Scientist: The target is a YCII-related domain-containing protein from the Bacteroidota/Chlorobiota group, and its site poses a mixed problem. Greasy and aromatic strand residues lie beside a polar loop carrying a lysine, and helices with several acids flank them. A binder has to cover the grease and also answer the charges. Here are the sequences.

Target: MKHFVVEIIYKASIEKISELRPVHREFLKKGYEKGLLLVSGPQTPQIGGIVIARAESMEEIAEYFSGDPYSTANAAHYQFIEFTPVSRQEFMNGWINDK

Starting antibody, heavy and light variable domains: VH: QVQLQETGGGLVQPGGSMKISCVTSGFTTSENATSWVRQSPGKGLEWVAEIQYIGKVSTTYYAPSVKGRFTVSRDDSQNMVYLQMNNLRAEDTGIYYCAQEEYRYFYYAYWGQGTTVTVSS VL: DIVLTQTPLTLPVSPGQRATISCRASQSLKSVFGWTLNWYQQKPGQPPKLLVHAVSNLESGVPARFSGSGSGTDFTLTIHPVEPEDFATYYCQQDGDGFLTFGGGTKLEIK

Backbone model:
């Protein structure tokens, strides 16, 4: 199990992003239900979003996000940063270790 | 430095197929988008298709005028982007450019010299 | 779909004068990084060359006599003073809806 920061950067107009946001949120809900996503939210300043995720590979998490309404509409750019969570709160151990 | 070169254009009959290519060099990441843009005397510049990676997954986008007939693809081992054009029509005639998005900025700064596709009986 | 309307179609001008080219979008091009409106120059037999990105940012090597401005749906490219090498066709371009579209072009001609 690998762990990622997913940076979403808005490319399209604010109007287009606002149109897509509800369906993007429904898309993220599926990721939470699958156990792929830990936490997500808008950046400050709000140029995009951050998602903390896990997957077996970069290919798996990138495939998931290729179905994001922001991606299918070509409205956002994605960057995936793999990291190793060596320090964590104890309550995180289940999610990090994939029990 | 970023450089692009298109090849593969020529004469083709209506209903025919053709594959054109763009060799790319000088890029430091595959995450930047590459687009095909065509130009005809009657229509000016028209975006045709785009390919980019989201992570390691190829994602493609098409203009309505070509969707279902054209397929963009890439081969990173050869630094090539392809445009497969099927069921060609007279209105597909033009000069086809490949263009590359500037890293971290979402605008097309790098363009090839173009290759001419002529669809005529 | 966002439509870009350029005016005029043809702009006759003498060297040394000011040329102003307009681009109107069918909806707002505002993004989190400013405006999703770019300008290209094209000379016969050459590919398009990016001049200005995000309304007002000149590309490296573009002379200061070029300037872009605008907001919302209305944008302009200004050339002052016009030099002989500036006679070309100019296109505005947007990607605010996830698709790239170009204006119809403005041909800058010697008067």

Colleague: Numbering runs sequentially along each chain. I call binder residues heavy or light; any residue without a chain label is the target's. Every structure and every effect here comes from a prediction model's interface scoring, and no experiment has confirmed any of it.

Scientist: The first mutant has asparagine in place of heavy Glu31 (CDR-H1), leucine in place of heavy Phe106 (CDR-H3) and arginine in place of light Phe33 (CDR-L1). How does it fare?

Colleague: It is predicted to be deleterious, so the starting design stays the incumbent. Heavy Phe106 lies against Ile9, Lys11 and His77; leucine keeps the last two but loses Ile9. Light Arg33 also gives up Ile9, keeping Ile47, while the backbone of heavy Asn31 gains a hydrogen bond to His77. Leucine's smaller, non-aromatic side chain may cover less, but three mutations together can't be separated.

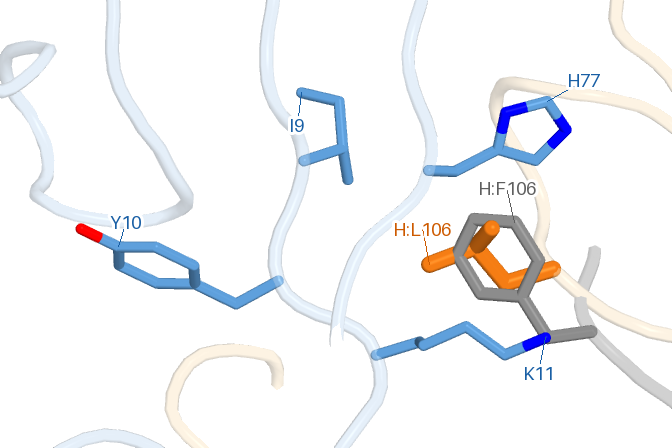
Leucine (orange) in place of heavy Phe106 (gray), with target residues Ile9, Tyr10, Lys11 and His77 in blue. Each close-up shows one of several predicted models, with close polar atoms joined by dashes; the discussion ignores those that don't recur across predictions.

Scientist: And tyrosine in place of light Gly96, in CDR-L3?

Colleague: That is expected to hurt badly. In the incumbent, the backbone of light Gly96 hydrogen-bonds to Ser13. With tyrosine, the model can't settle on a reliable placement. A bulky ring where there was no side chain may disturb those bonds in this design.

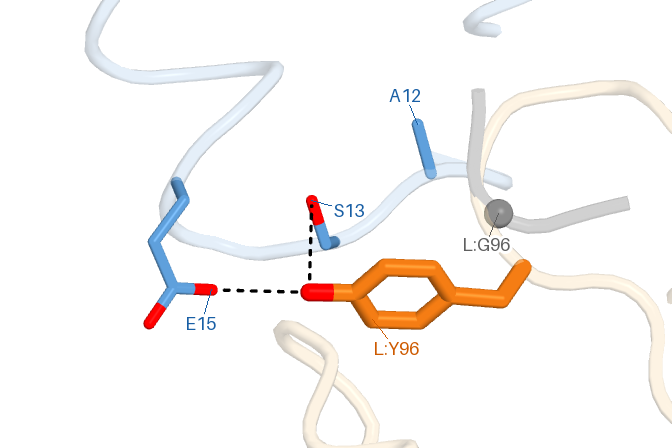
Tyrosine in place of light Gly96, with target residues Ala12, Ser13 and Glu15.

Scientist: Next, valine in place of heavy Ile54 (CDR-H2), isoleucine in place of heavy Tyr103 (CDR-H3) and valine in place of light Gly98 (CDR-L3).

Colleague: The modelled interaction gets much weaker, and the complex has no trustworthy pose. Heavy Ile54 packs against Tyr78 and Phe80, and the backbone of light Gly98 hydrogen-bonds to Asn74; heavy Tyr103 has no lasting contact. Valine is smaller than isoleucine and may fill less of the greasy patch, but the blame can't be assigned.

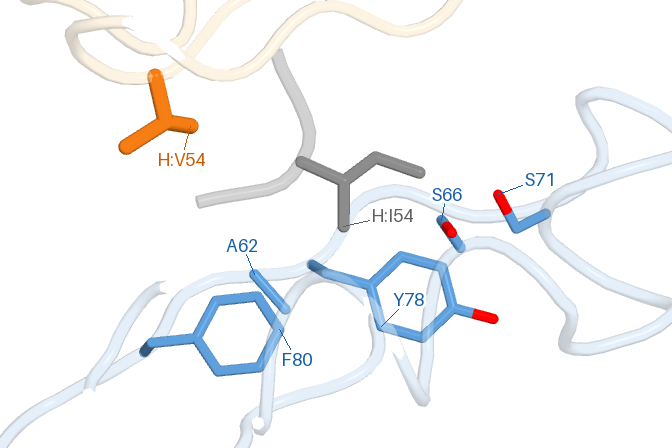
Valine in place of heavy Ile54, laid onto the earlier design's pose, with target residues Ala62, Ser66, Ser71, Tyr78 and Phe80.

Scientist: What about asparagine in place of light Lys30, in CDR-L1?

Colleague: It is predicted to be deleterious. The backbone pairing with Ile14 survives, and asparagine gains a hydrogen bond to Glu15, but lysine's packing against Ile14 goes. The shorter side chain probably has too little reach to cover Ile14, and the new bond doesn't appear to compensate.

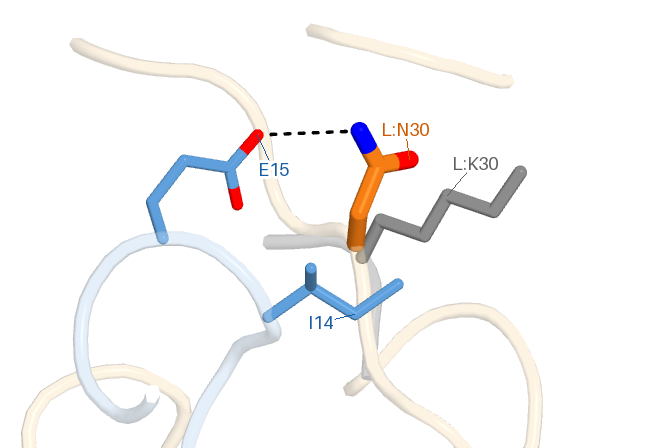
Asparagine in place of light Lys30, with target residues Ile14 and Glu15.

Scientist: Then glutamate in place of heavy Val57, in CDR-H2?

Colleague: This one is expected to hurt severely, and the model loses confidence in the pose. Heavy Val57 rests on Ala62 and Glu63. Glutamate would bring a negative charge towards an acidic residue, so repulsion is a likely reason.

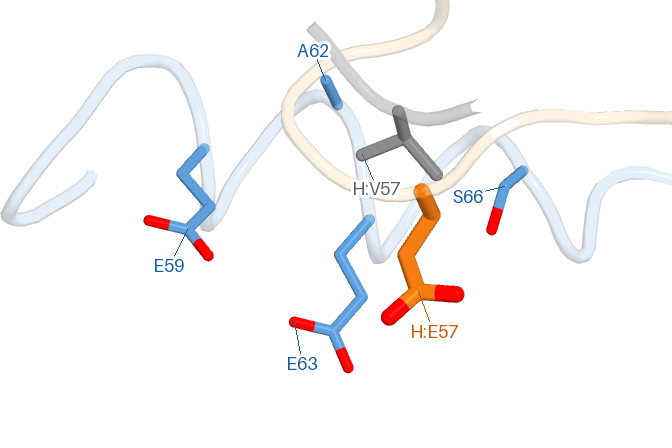
Glutamate in place of heavy Val57, with target residues Glu59, Ala62, Glu63 and Ser66.

Scientist: Now a triple: isoleucine in place of heavy Glu50 (CDR-H2), alanine in place of heavy Phe106 (CDR-H3) and glutamine in place of light Asp97 (CDR-L3).

Colleague: The mutant is predicted to be strongly deleterious, again without a dependable pose. Heavy Glu50 hydrogen-bonds to Asn74, heavy Phe106 covers Ile9, Lys11 and His77, and light Asp97 only grazes Lys16 and Ala73. Isoleucine's side chain can't hydrogen-bond and alanine has no ring, so either loss could contribute.

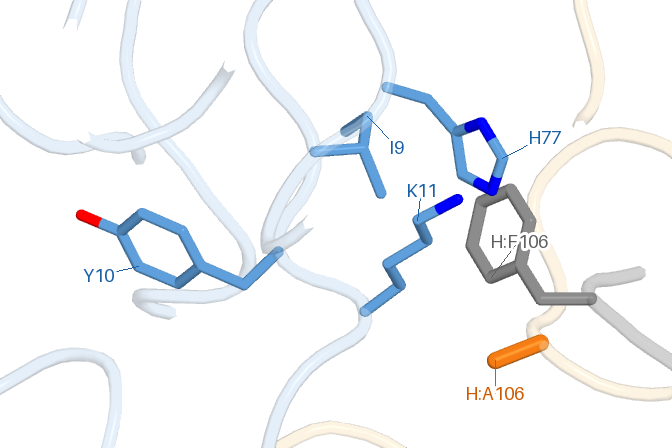
Alanine in place of heavy Phe106, with target residues Ile9, Tyr10, Lys11 and His77.

Scientist: Proline in place of light Leu29, in CDR-L1?

Colleague: The modelled interaction gets far weaker. Light Leu29 makes only slight contact with Ser13, so lost contacts don't explain the size of the drop. Proline stiffens a backbone, and that may upset the loop's shape.

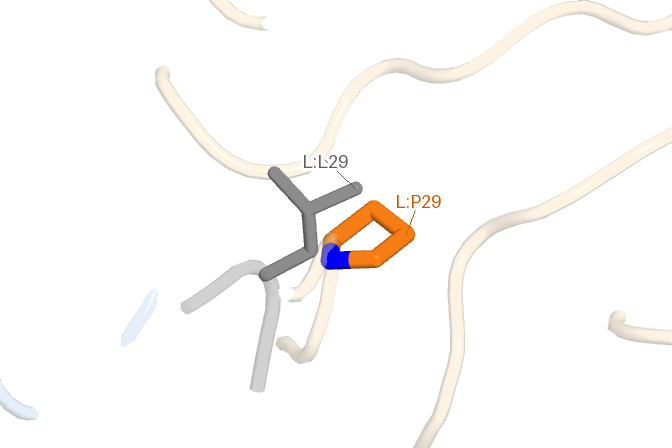
Proline in place of light Leu29, with no target residue close enough to be drawn.

Scientist: Asparagine in place of heavy Glu31 and arginine in place of light Phe33 come back, this time with alanine in place of heavy Gly55 (CDR-H2).

Colleague: This mutant is predicted to be beneficial and becomes the incumbent, carrying all three mutations. Light Arg33 swaps Ile9 and Ile47 for Lys11, packing on it and hydrogen-bonding to its backbone. Heavy Ala55 packs on Met58 and Glu59, where glycine made only slight contact nearby; heavy Asn31 still adds little. Heavy Gln52 and Glu101 gain hydrogen bonds to His77, though heavy Ile54 loses Tyr78. Alanine's small greasy side chain may help, but the three can't be credited separately.

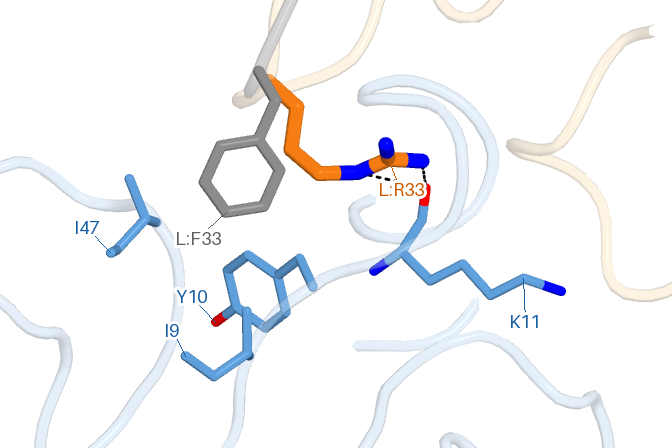
Arginine in place of light Phe33, with target residues Ile9, Tyr10, Lys11 and Ile47.

Scientist: On that incumbent, proline in place of heavy Ile54, arginine in place of light Ser31 (CDR-L1) and serine in place of light Asp95 (CDR-L3)?

Colleague: Expect this to hurt a great deal; no convincing pose emerges. Heavy Ile54 packs on Phe80, while light Ser31 and Asp95 sit lightly near Lys11. Adding a positive charge and removing a negative one beside a lysine is probably unfavorable, though proline may matter as much.

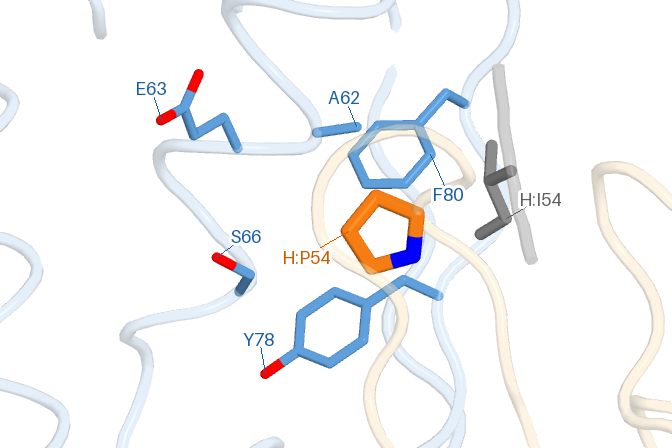
Proline in place of heavy Ile54, with target residues Ala62, Glu63, Ser66, Tyr78 and Phe80.

Scientist: Glutamine in place of heavy Ala33 (CDR-H1), leucine in place of heavy Ala55 and asparagine in place of light Asp95?

Colleague: Predicted to be deleterious. Some contacts do appear: heavy Leu55 reaches Phe80 as well as Met58, light Asn95 hydrogen-bonds to Lys11, and heavy Tyr103 bonds to His77 and to the backbone of Tyr78. Against that, heavy Glu50 loses Asn74, heavy Gln52 loses its bond to His77, and heavy Val57 and Ala55 both lose Glu59. The larger side chains may push the neighbouring polar contacts out of place.

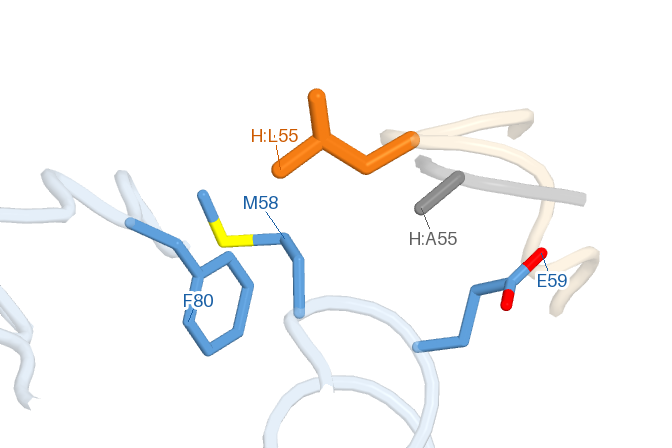
Leucine in place of heavy Ala55, with target residues Met58, Glu59 and Phe80.

Scientist: Histidine in place of heavy Arg104 (CDR-H3), leucine in place of light Arg33 and glutamate in place of light Asp97?

Colleague: The modelled interaction weakens drastically, and the pose can't be trusted. Heavy Arg104 forms a salt bridge with Glu7, and light Arg33 bonds to the backbone of Lys11; light Asp97 just touches Ala12. Leucine can't replace arginine's hydrogen bond and histidine carries less positive charge, so both changes are suspects.

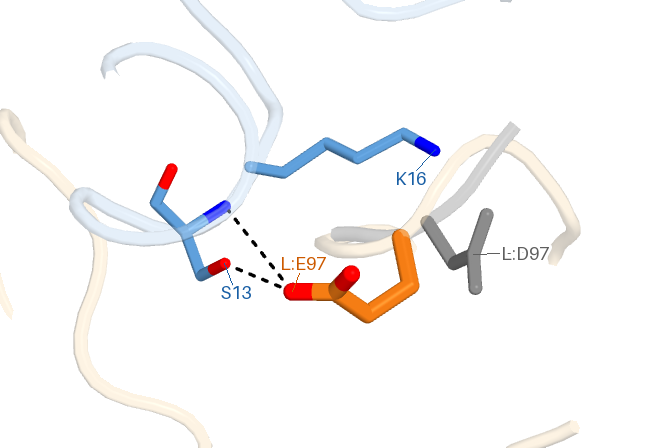
Glutamate in place of light Asp97, with target residues Ser13 and Lys16.

Scientist: Asparagine in place of heavy Gln52, in CDR-H2?

Colleague: Predicted to be neutral, so the incumbent stands. Heavy Gln52 bonds to Asn74 and His77, and the shorter asparagine merely brushes His77. Meanwhile heavy Glu50 and Glu101 gain salt bridges with Lys11, which plausibly offset the loss.

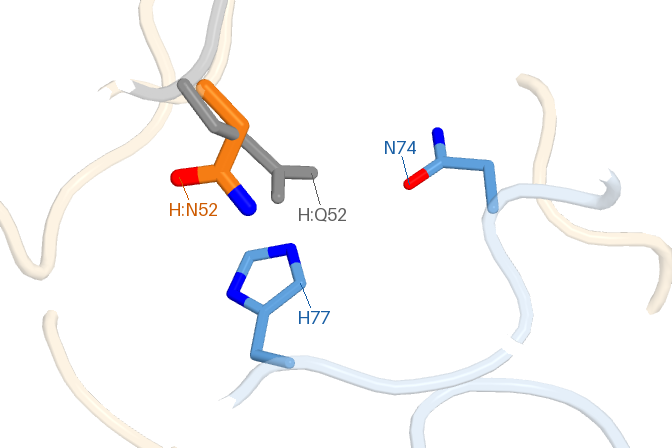
Asparagine in place of heavy Gln52, with target residues Asn74 and His77.

Scientist: Tyrosine in place of heavy Asn31, lysine in place of light Gly96 and asparagine in place of light Asp97?

Colleague: It is expected to hurt heavily, even though heavy Tyr31 packs on and hydrogen-bonds to His77, and heavy Glu50 gains a salt bridge with Lys11. Heavy Glu50 and Gln52 lose Asn74, and light Lys30 loses its backbone pairing with Ile14. A lysine placed near Lys11 may be repelled, but the contacts don't fully account for so large a drop.

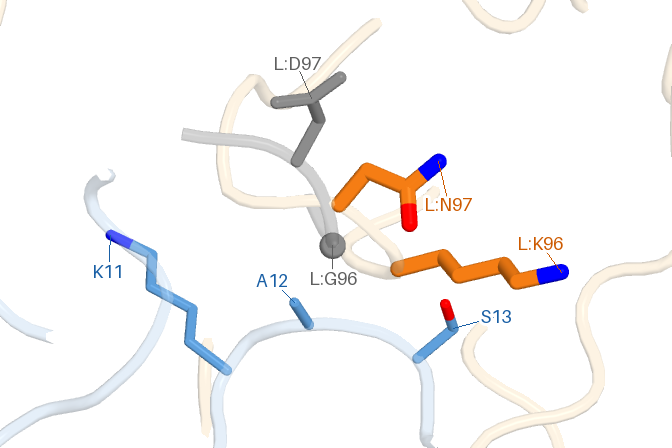
Asparagine in place of light Asp97 and lysine in place of light Gly96, with target residues Lys11, Ala12 and Ser13.

Scientist: Tyrosine in place of light Gly96 again, now alone on the current incumbent?

Colleague: Here it is predicted to be neutral. Light Gly96 now touches Lys11 and Ala12 only lightly, and tyrosine packs on Ser13. Heavy Glu50 trades Asn74 for a salt bridge with Lys11, and heavy Gln52 loses its bonds to Asn74 and His77. With less of the glycine's own bonding to lose, the ring may cost less than it did in the starting design.

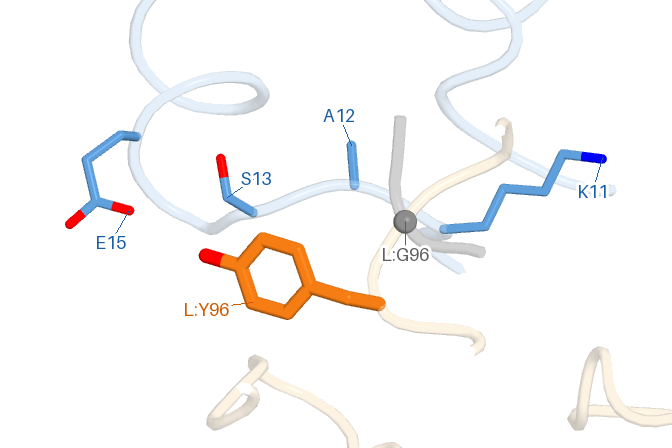
Tyrosine in place of light Gly96, with target residues Lys11, Ala12, Ser13 and Glu15.

Scientist: Alanine in place of heavy Val57, leucine in place of heavy Phe106 and proline in place of light Gly96?

Colleague: Strongly deleterious, by prediction, with no firm pose. Heavy Val57 packs on Glu59, Ala62 and Glu63, and heavy Phe106 on Ile9, Tyr10, Lys11 and His77. Both replacements are smaller and probably cover less, but this mutant can't say which mutation does the damage.

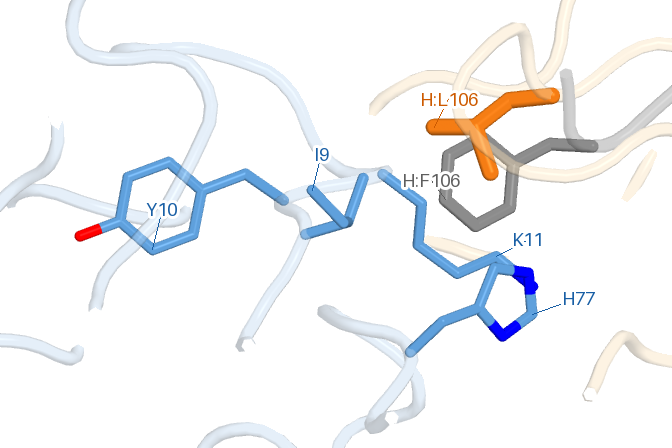
Leucine in place of heavy Phe106, with target residues Ile9, Tyr10, Lys11 and His77.

Scientist: Valine in place of light Gly98, by itself?

Colleague: Neutral, according to the model. The backbone of light Val98 hydrogen-bonds to Asn74. Heavy Glu50 shifts from Asn74 to Lys11 and His77, while heavy Gln52 loses Asn74 and heavy Tyr103 loses Gln79. Gains and losses seem to balance.

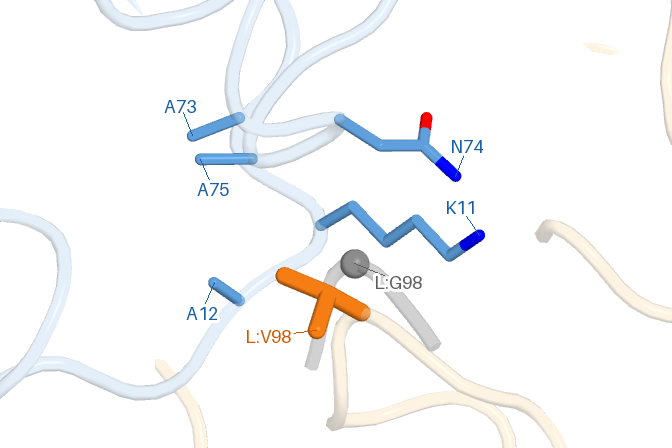
Valine in place of light Gly98, with target residues Lys11, Ala12, Ala73, Asn74 and Ala75.

Scientist: Glutamate in place of both heavy Ala55 and heavy Tyr103, with leucine in place of light Ser31?

Colleague: This is expected to hurt badly, and the model finds no reliable arrangement. Heavy Ala55 packs on Met58 and Glu59, and heavy Tyr103 hydrogen-bonds to Gln79. A glutamate at heavy 55 would probably be repelled by Glu59, though the other two mutations may contribute.

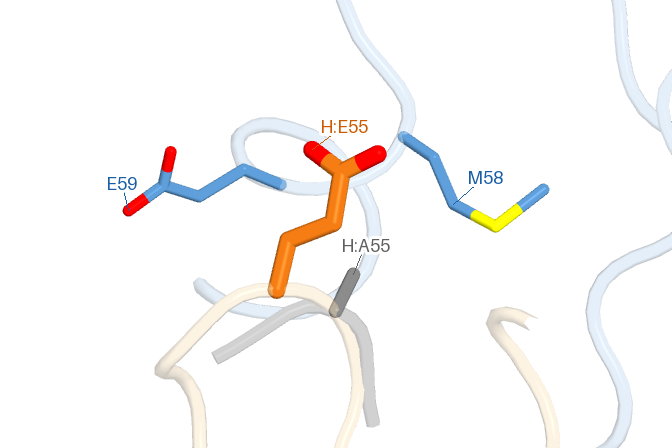
Glutamate in place of heavy Ala55, with target residues Met58 and Glu59.

Scientist: And proline in place of light Gly96, alone?

Colleague: It is predicted to be beneficial, and this mutant becomes the incumbent. Light Pro96 itself holds no lasting contact. The gains lie elsewhere: heavy Glu50 and Glu101 form salt bridges with Lys11, and light Leu29 packs on Ser13, while light Lys30 loses its packing on Ile14. A stiffer loop may favor this arrangement. The earlier failure with proline here therefore points to its companion mutations, or to the combination.

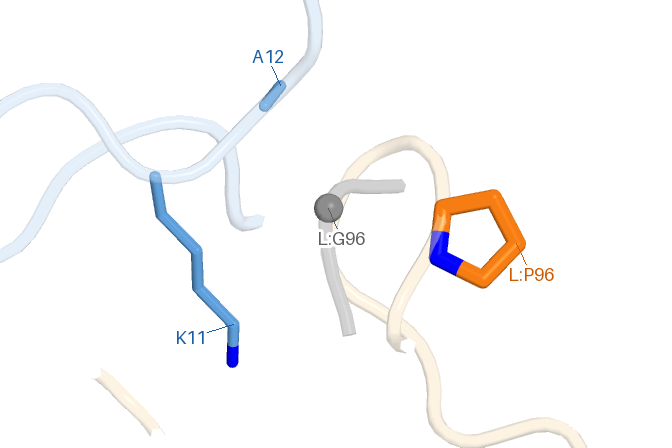
Proline in place of light Gly96, with target residues Lys11 and Ala12.

Scientist: So which design ends up best?

Colleague: That last one. It carries heavy Asn31 and Ala55 with light Arg33 and Pro96, and its modelled interaction is far stronger than the starting design's, with moderate confidence in the interface.

Final design: VH: QVQLQETGGGLVQPGGSMKISCVTSGFTTSNNATSWVRQSPGKGLEWVAEIQYIAKVSTTYYAPSVKGRFTVSRDDSQNMVYLQMNNLRAEDTGIYYCAQEEYRYFYYAYWGQGTTVTVSS VL: DIVLTQTPLTLPVSPGQRATISCRASQSLKSVRGWTLNWYQQKPGQPPKLLVHAVSNLESGVPARFSGSGSGTDFTLTIHPVEPEDFATYYCQQDPDGFLTFGGGTKLEIK

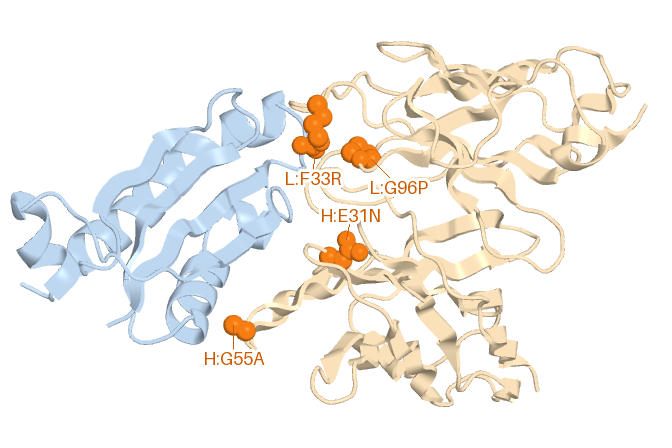
The whole final complex, target in pale blue and binder in pale orange, with the side chains that differ from the start as orange spheres.

Scientist: What does this target want from a binder?

Colleague: The predictions favor grease on the strands, with heavy Phe106 over Ile9, Tyr10, Lys11 and His77, and heavy Ile54 on Phe80. Every smaller replacement at heavy 106 falls in a losing mutant, though always in company. Near the acidic helix they favor small, uncharged side chains: valine at heavy 57, where glutamate alone fails, and probably alanine at heavy 55.

Charges should be matched. Heavy Glu50 and Glu101 suit Lys11, and heavy Arg104 suits Glu7. Light Arg33 appears useful for bonding to the backbone of Tyr10 and Lys11. Light Asp97 bonds to Ser13, and every mutant that changes it loses, though never on its own.

In CDR-L1, keep light Lys30 and avoid proline at light 29. Light 96 accepts proline in the improved design, while tyrosine there depends on the background. Heavy Gln52 and light Gly98 tolerate the single changes tried. Above all, avoid acids facing Glu59 and Glu63, and be wary of trimming the greasy contacts.